Scientist: The starting design is a nanobody against a TfoX C-terminal domain-containing protein from unclassified Armatimonadota.

Target: MPHRTPLTDETPVAELWNLSDLTAGWLNELGIHTHGQLAEADLYELWAELKVRHRQVSKLMFYAVWGAVHNCHWQEVPPSEKDAFEAWRATVK

Starting nanobody: QVQLVESGGGLVQAGGSLRLSCAASGSISRFGTVGWYRQAPGKQRELVAAIRRRNIIVYADSVKGRFTLSRDNAKNTVYLQMNSLKPEDTAVYYCNVHRNTAYWGQGTQVTVSS

In silico complex, binder last:
């Protein structure tokens, strides 16, 4: 069935697209527990913090959280959003 | 919805100066990063200068000391002062802002002749 319980601000991050118990745990360490909290975060700075904490974090984690916020699979992240993230990465060493 | 309009590009002789402006339709203080990127023909878009959270400004090595990024929050405008321009600075310059969704302007052409 392609339809699920409607997404709300209170939906736990572990229930969002692209996220697992592991990656939801990483977000929980940063105080992000729900979709509403994730949607209000700066995803670019969030990614940078996750990268510092977890060396295995790659660009795919950015796609994952972007999709989680926008309720889509990480492969469906628009090319323009991928390009913006890649260009921005130069500000982070 | 944010619309970005770049202006200030044009043709200039090497050693000259230009000032780019990026006017936003909404408050730029609400974004985590605001900045300028450029793309020359056949090249990937690259960072020129950006203001990150906590007002940290990052410049590409190739422009440090020549370009200055600033913003006027009251006018919702970001400025890029470009001095000592070189032919290799020739590119389309794009303004960008983001937090979870990225917004790009349509770009302004800068051409530096020798």
């Amino acid at each position: 069935m392609p339809h699920r319980t409607p997404l709300t601000d209170e939906t736990p991050v572990a229930e969002l697209w692209n996220l697992s118990d592991l990656t939801a745990g990483w977000l929980n360490e940063l105080g992000i527990h729900t979709h509403g909290q994730l949607a209000e975060a700066d995803l670019y700075e969030l990614w940078a913090e996750l990268k510092v904490r977890h060396r295995q974090v790659s660009k795919l984690m950015f796609y994952a959280v972007w999709g989680a916020v926008h309720n889509c699979h990480w492969q469906e992240v628009p090319p323009s959003e991928k390009d913006a993230f890649e260009a921005w990465r130069a500000t982070v060493k | 919805q944010v619309q970005l309009v770049e202006s200030g590009g044009g043709l200039v002789q090497a050693g000259g100066s230009l000032r780019l402006s990026c006017a936003a339709s909404g408050s730029i203080s609400r974004f985590g990063t605001v900045g300028w990127y450029r793309q020359a023909p056949g090249k990937q878009r690259e960072l020129v200068a950006a203001i990150r959270r906590r007002n940290i400004i990052v410049y590409a090595d190739s422009v440090k000391g020549r370009f200055t990024l600033s913003r006027d929050n009251a006018k919702n405008t970001v400025y890029l002062q470009m001095n000592s321009l070189k032919p290799e600075d020739t590119a389309v310059y794009y303004c960008n802002v983001h937090r979870n969704t990225a917004y790009w302007g349509q770009g302004t052409q800068v051409t530096v002749s020798s």

How does it sit?

Colleague: The structures and binding effects here are all computed, not measured. Numbering is sequential along each chain, not an antibody scheme. The binder's CDR3, His98 to Ala102, lies along a largely helical surface including target Leu43, Tyr44, Trp66, His70 and Glu81. In CDR2, Arg52 and Arg53 form salt bridges with target Glu45. CDR1's Thr33 meets target Trp88, and the framework rests against that same helix.

Scientist: True or false: p.Ala102Gly would outperform the starting design.

Colleague: False, it is predicted to underperform badly. The backbone hydrogen bond to target Glu81 survives, but the pose shifts. Binder Thr33 trades target Trp88 for Asp42, and binder Tyr37 leaves target Ala87. Glycine may make CDR3 too flexible.

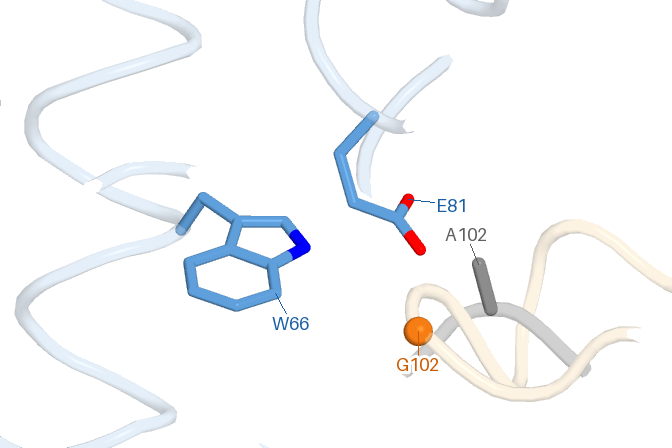
Position 102 in p.Ala102Gly near target Trp66 and Glu81, the old binder overlaid on the new pose, with the old side chain gray, the new orange and target residues blue. Only one of the repeated predictions is pictured each time, with dashes for its possible hydrogen bonds; some don't hold up in repeat predictions, and the text doesn't count them.

Scientist: Does p.Gly32Asp+p.Arg52Lys make the binder less sticky?

Colleague: Yes, far less in the prediction, with no reliable pose. Aspartate could repel target Asp42, which Gly32 only grazes. Lysine keeps the charge but may not reproduce arginine's bonds to target Glu45 and the Thr91 backbone. Either could be responsible.

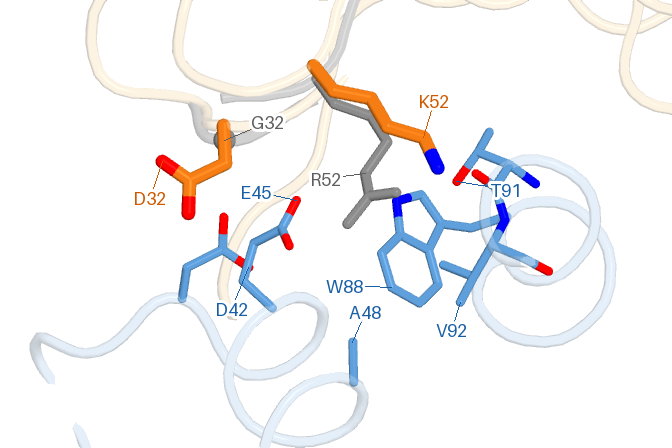
The p.Gly32Asp+p.Arg52Lys variant overlaid on the earlier pose, near target Asp42, Glu45 and Trp88.

Scientist: True or false: p.Phe31Tyr+p.Gly32Pro changes binding very little.

Colleague: False; predicted binding improves greatly, making this the running best. Pro32 rests against target Asp42, while neither residue at 31 makes steady contact. Binder Thr33 swaps target Trp88 for Asp42, and binder Tyr37 gains packing and a hydrogen bond at target Ala84. Proline may stiffen CDR1, though the pair shares the credit.

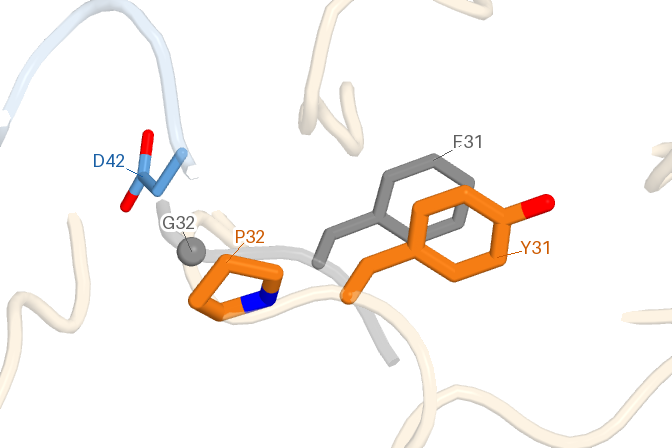
The p.Phe31Tyr+p.Gly32Pro sites with target Asp42.

Scientist: After p.Arg53Trp+p.Tyr59Phe, does binding go down?

Colleague: Yes, it is expected to fall sharply, and the pose is uncertain. Binder Arg53 now pairs with target Glu45 and Glu49, and a bulky ring may suit that acidic patch poorly. Binder Tyr59 only brushes target Thr91, but its mutation could matter too.

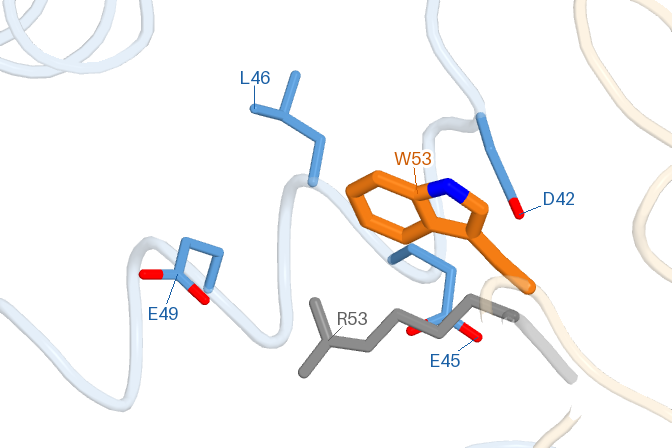
The p.Arg53Trp mutation overlaid on the earlier pose, near target Asp42, Glu45 and Glu49.

Scientist: Does p.Arg53Ser+p.Ala102Ser bind better or worse than the running best?

Colleague: Better, by prediction, so it becomes the running best. Ser53 gives up the salt bridges but stays against target Glu45 and hydrogen-bonds to target Asp42, which binder Thr33 releases. Ser102 keeps the backbone bond to target Glu81. Positive charge at 53 appears dispensable, though this design cannot separate the serines' contributions.

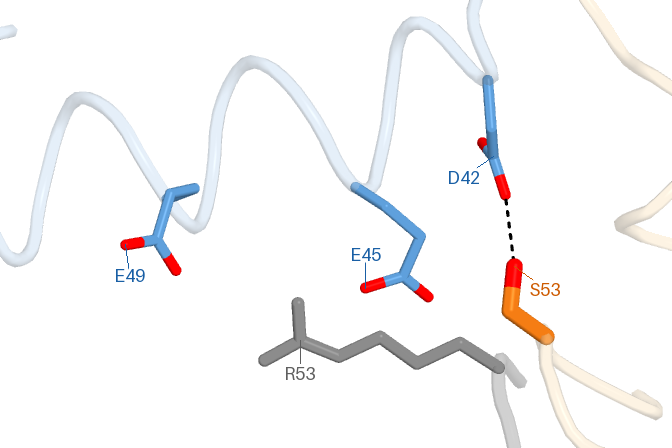
The p.Arg53Ser mutation with target Asp42, Glu45 and Glu49.

Scientist: True or false: p.Arg52Asp+p.Ser53Gly would outperform the running best.

Colleague: False, it is predicted to do far worse, without a dependable pose. Binder Arg52 pairs with target Glu45 and touches Val92; aspartate would plausibly turn that attraction into repulsion. Glycine also removes the hydroxyl that binder Ser53 offers target Asp42.

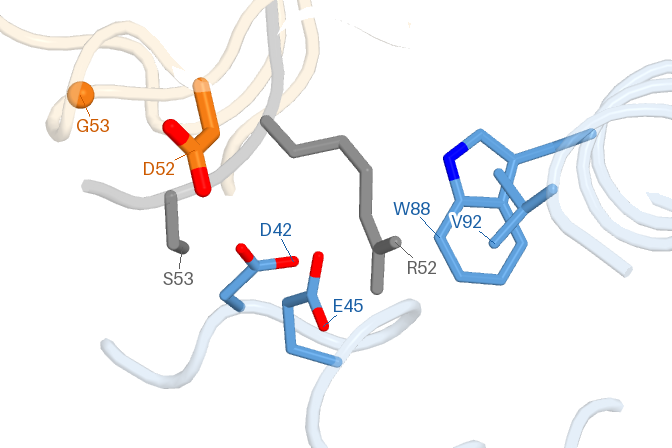
The p.Arg52Asp+p.Ser53Gly variant overlaid on the earlier pose, near target Asp42, Glu45 and Val92.

Scientist: Is the binder less sticky with p.Arg99Asn+p.Thr101Lys?

Colleague: Yes, much less in the model, and no convincing pose emerges. Binder Arg99 hydrogen-bonds to the backbone of target Glu40 and Leu43, and binder Thr101 to target Glu81. Lysine complements glutamate in charge but may be too long here, and asparagine may fall short of Glu40.

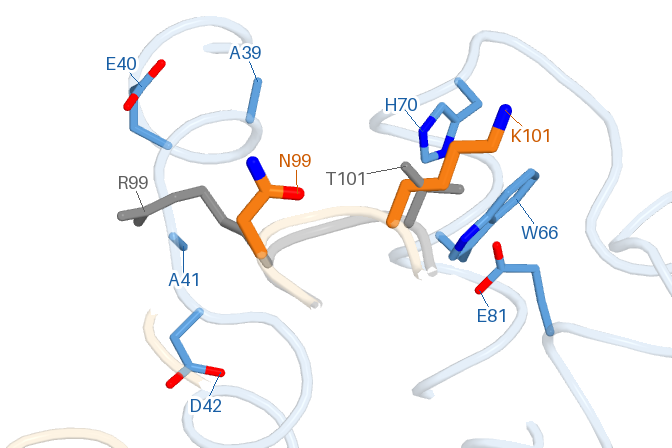
The p.Arg99Asn+p.Thr101Lys variant overlaid on the earlier pose, near target Glu40, His70 and Glu81.

Scientist: True or false: p.Ser53Arg+p.His98Tyr changes binding very little.

Colleague: False; computed binding deteriorates severely, leaving the pose in doubt. Binder Ser53's contacts with target Asp42 and Glu45 are at stake, but earlier designs accommodate arginine there. That casts suspicion on Tyr98, which may crowd the spot where histidine meets target Tyr44.

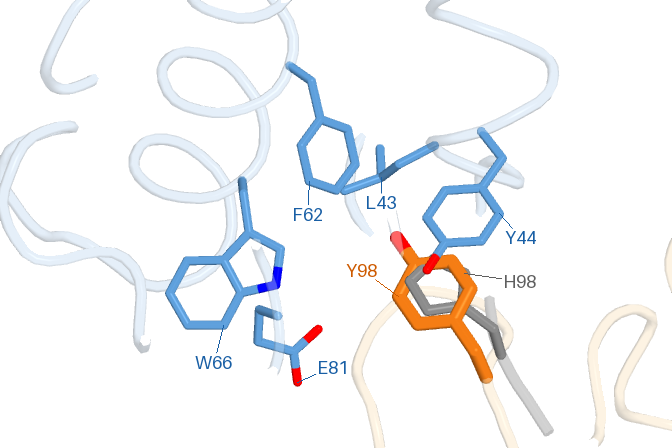
The p.His98Tyr mutation with target Leu43, Tyr44, Phe62 and Trp66.

Scientist: Does binding go down after p.Tyr59His?

Colleague: No, it is predicted to go up, and this becomes the running best. Tyrosine and histidine alike only skim target Thr91 from this CDR2 position, so the contacts do not explain the gain.

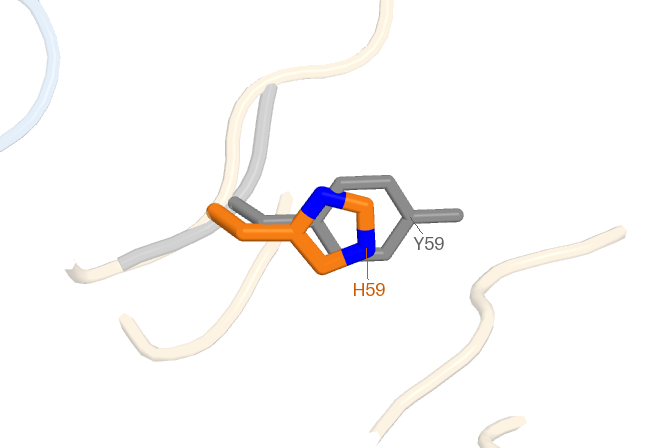
The p.Tyr59His mutation, with no target residue near enough to draw.

Scientist: I'm considering p.Ser102His. Better or worse than the running best?

Colleague: Worse; predicted binding drops steeply, with no trustworthy pose. Binder Ser102 holds its backbone against target Glu81, and a ring may be too large for that close approach.

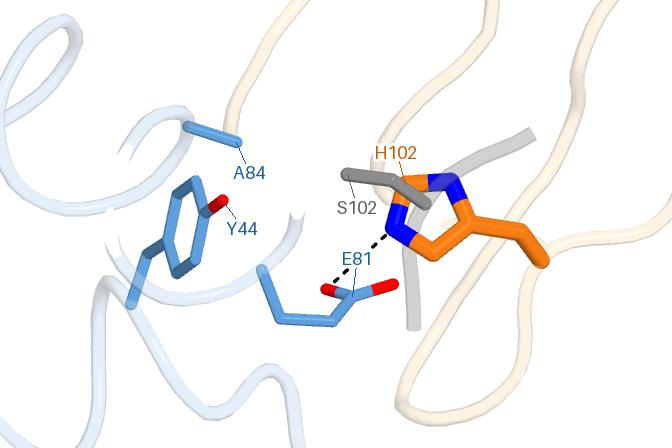
The p.Ser102His mutation with target Tyr44, Glu81 and Ala84.

Scientist: True or false: p.Pro32Phe would outperform the running best.

Colleague: False, it is expected to underperform. The ring extends contact from target Asp42 to Glu40 and Ala41, and binder Thr101 gains a bond to target His70. But binder Thr33 leaves target Tyr44, binder Ser53 leaves target Glu45, and binder Arg99 loses its backbone bond to target Leu43. The wider contact seems to unseat its neighbors.

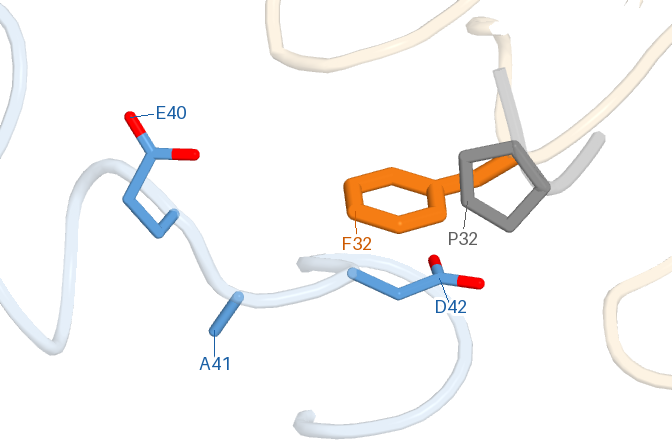
The p.Pro32Phe mutation with target Glu40, Ala41 and Asp42.

Scientist: Does p.Ser102Ala make it less sticky?

Colleague: Yes, far less, as modelled. The backbone bond to target Glu81 stays, and binder Thr101 gains target His70. However, binder Thr33, Tyr37 and Leu47 lose contacts with target Tyr44, Ala84 and Thr91, respectively. This reversal isolates Ser102 as valuable; its hydroxyl may help seat the loop indirectly.

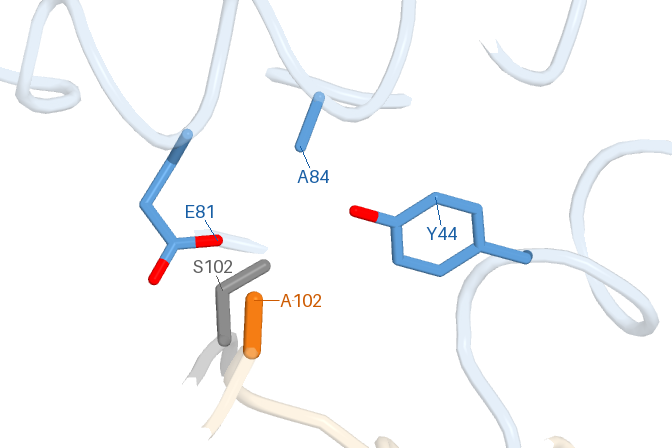
The p.Ser102Ala mutation with target Tyr44, Glu81 and Ala84.

Scientist: True or false: p.Arg99Val+p.Ser102Thr changes binding very little.

Colleague: False; predicted binding deteriorates greatly. Both positions keep their backbone bonds, to target Leu43 and Glu81. Thr102 adds a bond to Glu81, and CDR1 and CDR2 gain contacts, but binder Thr101 loses its Glu81 bond and binder Tyr37 stops packing against target Ala84. Either branched side chain might distort CDR3.

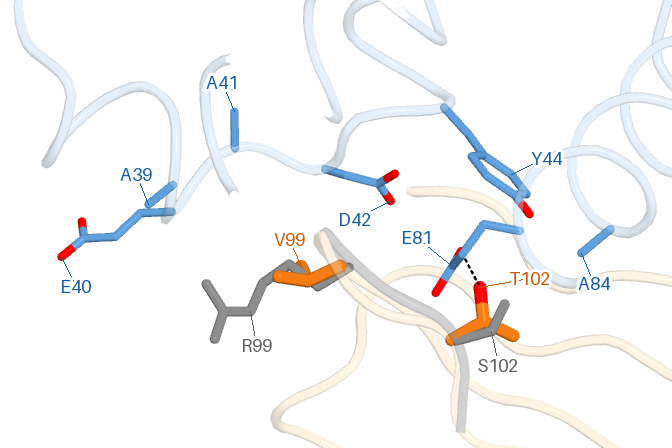
The p.Arg99Val+p.Ser102Thr sites with target Glu40, Tyr44, Glu81 and Ala84.

Scientist: After p.Pro32Lys, does binding go down?

Colleague: Yes, a long way in the prediction. Lysine still touches target Asp42 but forms no salt bridge, and binder Thr33 gains a hydrogen bond there. The contacts do not explain the drop; losing proline's rigidity might.

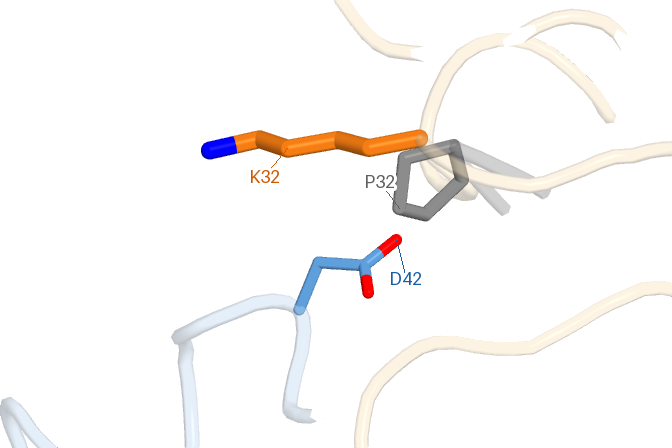
The p.Pro32Lys mutation with target Asp42.

Scientist: Would p.Ser102Asp bind better or worse than the running best?

Colleague: Much worse, by computation, and its placement is unresolved. It would put a negative charge where the binder's backbone bonds to target Glu81, so repulsion may compound this position's apparent size limit.

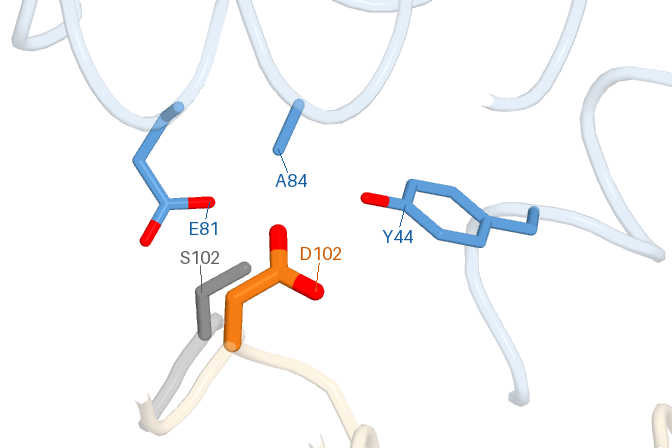
The p.Ser102Asp variant overlaid on the earlier pose, near target Tyr44, Glu81 and Ala84.

Scientist: True or false: p.Asn100Tyr would outperform the running best.

Colleague: False, it is predicted to fall far short, with no credible pose. Binder Asn100 nestles among target Leu43, Val69 and His70, hydrogen-bonding to the Ala39 backbone and, through its own backbone, to Trp66. Tyrosine probably overfills that niche and lacks the side-chain amide.

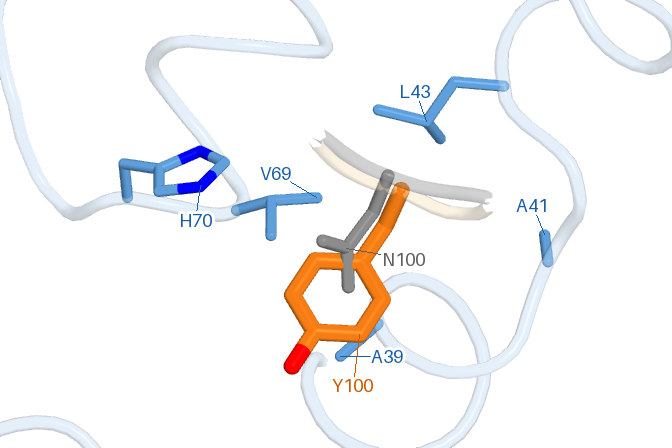
The p.Asn100Tyr mutation with target Ala39, Leu43, Val69 and His70.

Scientist: With p.Thr33Ser+p.Ser53Tyr, does it become less sticky?

Colleague: Yes, far less in the model, which settles on no clear pose. Serine lacks a methyl group that may help binder Thr33 lean on target Tyr44. Tyrosine, like tryptophan earlier, may sit awkwardly beside target Glu45. Neither mutation is isolated.

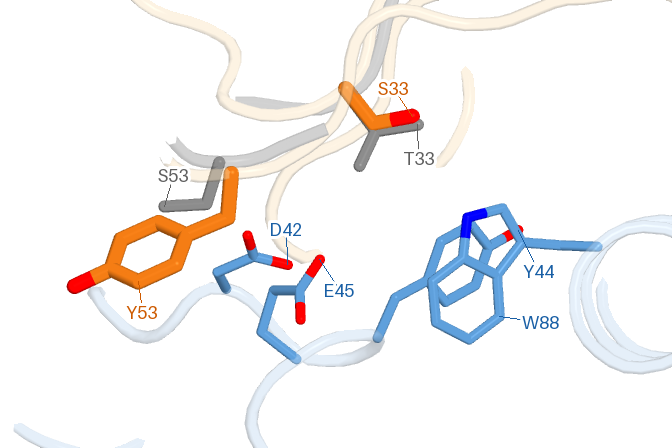
The p.Thr33Ser+p.Ser53Tyr variant overlaid on the earlier pose, near target Tyr44, Glu45 and Trp88.

Scientist: True or false: p.Pro32Ser+p.Ser102Ala changes binding very little.

Colleague: False; expected binding deteriorates sharply. Ser32 hydrogen-bonds to target Asp42, Ala102 keeps the backbone bond to target Glu81, and binder Val58 gains target Thr91. Yet binder Thr33 and Tyr37 lose target Tyr44 and Ala84. Ala102 alone brings similar losses, so this says little about Ser32 beyond its providing no rescue.

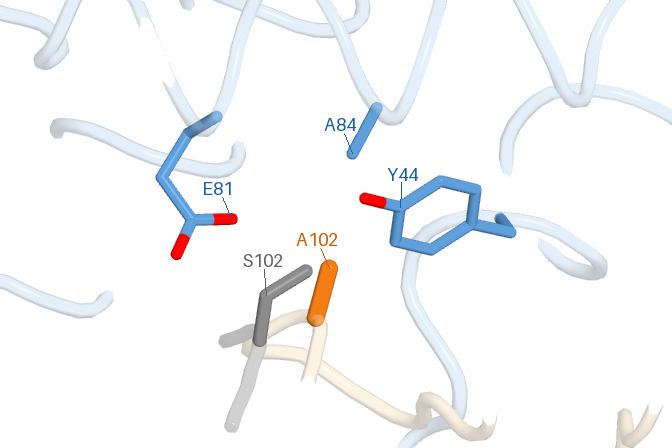
The p.Ser102Ala site with target Tyr44, Glu81 and Ala84.

Scientist: Does binding go down after p.Pro32Ser+p.Arg99Gly?

Colleague: Yes, it is predicted to fall heavily, with no secure pose. Binder Pro32 rests on target Asp42, and binder Arg99 pairs backbones with target Leu43. Glycine could make that bond in principle, but loosening both loops together may cost too much.

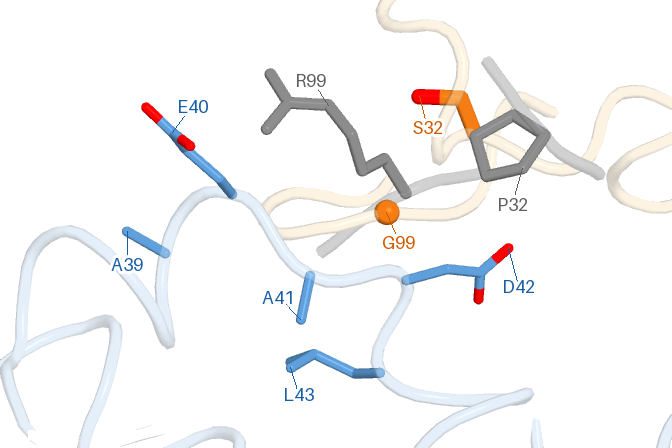
The p.Pro32Ser+p.Arg99Gly sites with target Glu40, Asp42 and Leu43.

Scientist: Which design is best overall?

Colleague: The one carrying p.Phe31Tyr+p.Gly32Pro+p.Arg53Ser+p.Tyr59His+p.Ala102Ser. It is predicted to bind far better than the start, with a confidently modelled interface.

Final nanobody: QVQLVESGGGLVQAGGSLRLSCAASGSISRYPTVGWYRQAPGKQRELVAAIRSRNIIVHADSVKGRFTLSRDNAKNTVYLQMNSLKPEDTAVYYCNVHRNTSYWGQGTQVTVSS

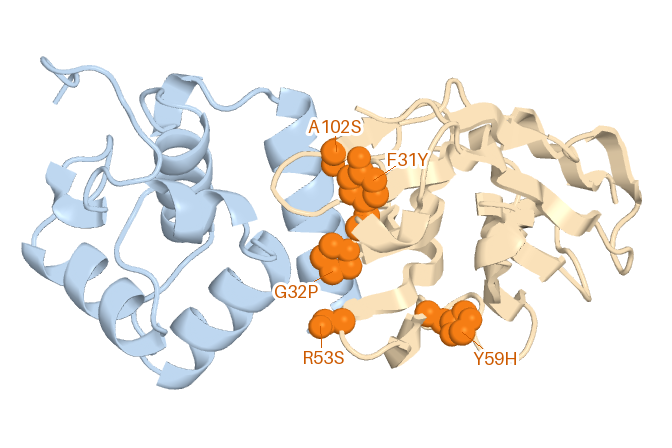
The whole final complex, target pale blue and binder pale orange, with side chains that differ from the start as orange spheres.

Scientist: What does this target want from a binder?

Colleague: The predictions favor a closely fitted CDR3. Binder His98 meets target Tyr44, binder Arg99 pairs backbones with target Leu43, and Asn100's compact amide occupies the niche by target Ala39, Val69 and His70. Binder Thr101 and Ser102 hold target Glu81. Position 102 appears to need something small with a hydroxyl: serine beats alanine, histidine and aspartate.

In the other loops, they favor rigid Pro32 against target Asp42, Thr33 against target Tyr44, and positive Arg52 with small Ser53 at target Glu45, though the evidence for 33, 52 and 53 comes from paired mutations. His59 helps for reasons unclear. The framework's Tyr37, Leu47 and Trp104 cover the target helix from Ala84 to Thr91, and binder Asp61 pairs with target Lys93.

They disfavor large rings at binder positions 32, 100 and 102, and possibly 53 and 98, along with acids facing the target's acids and glycines that may loosen the loops. An extra contact or a complementary charge is not enough: the predictions favor side chains that leave the surrounding interface seated.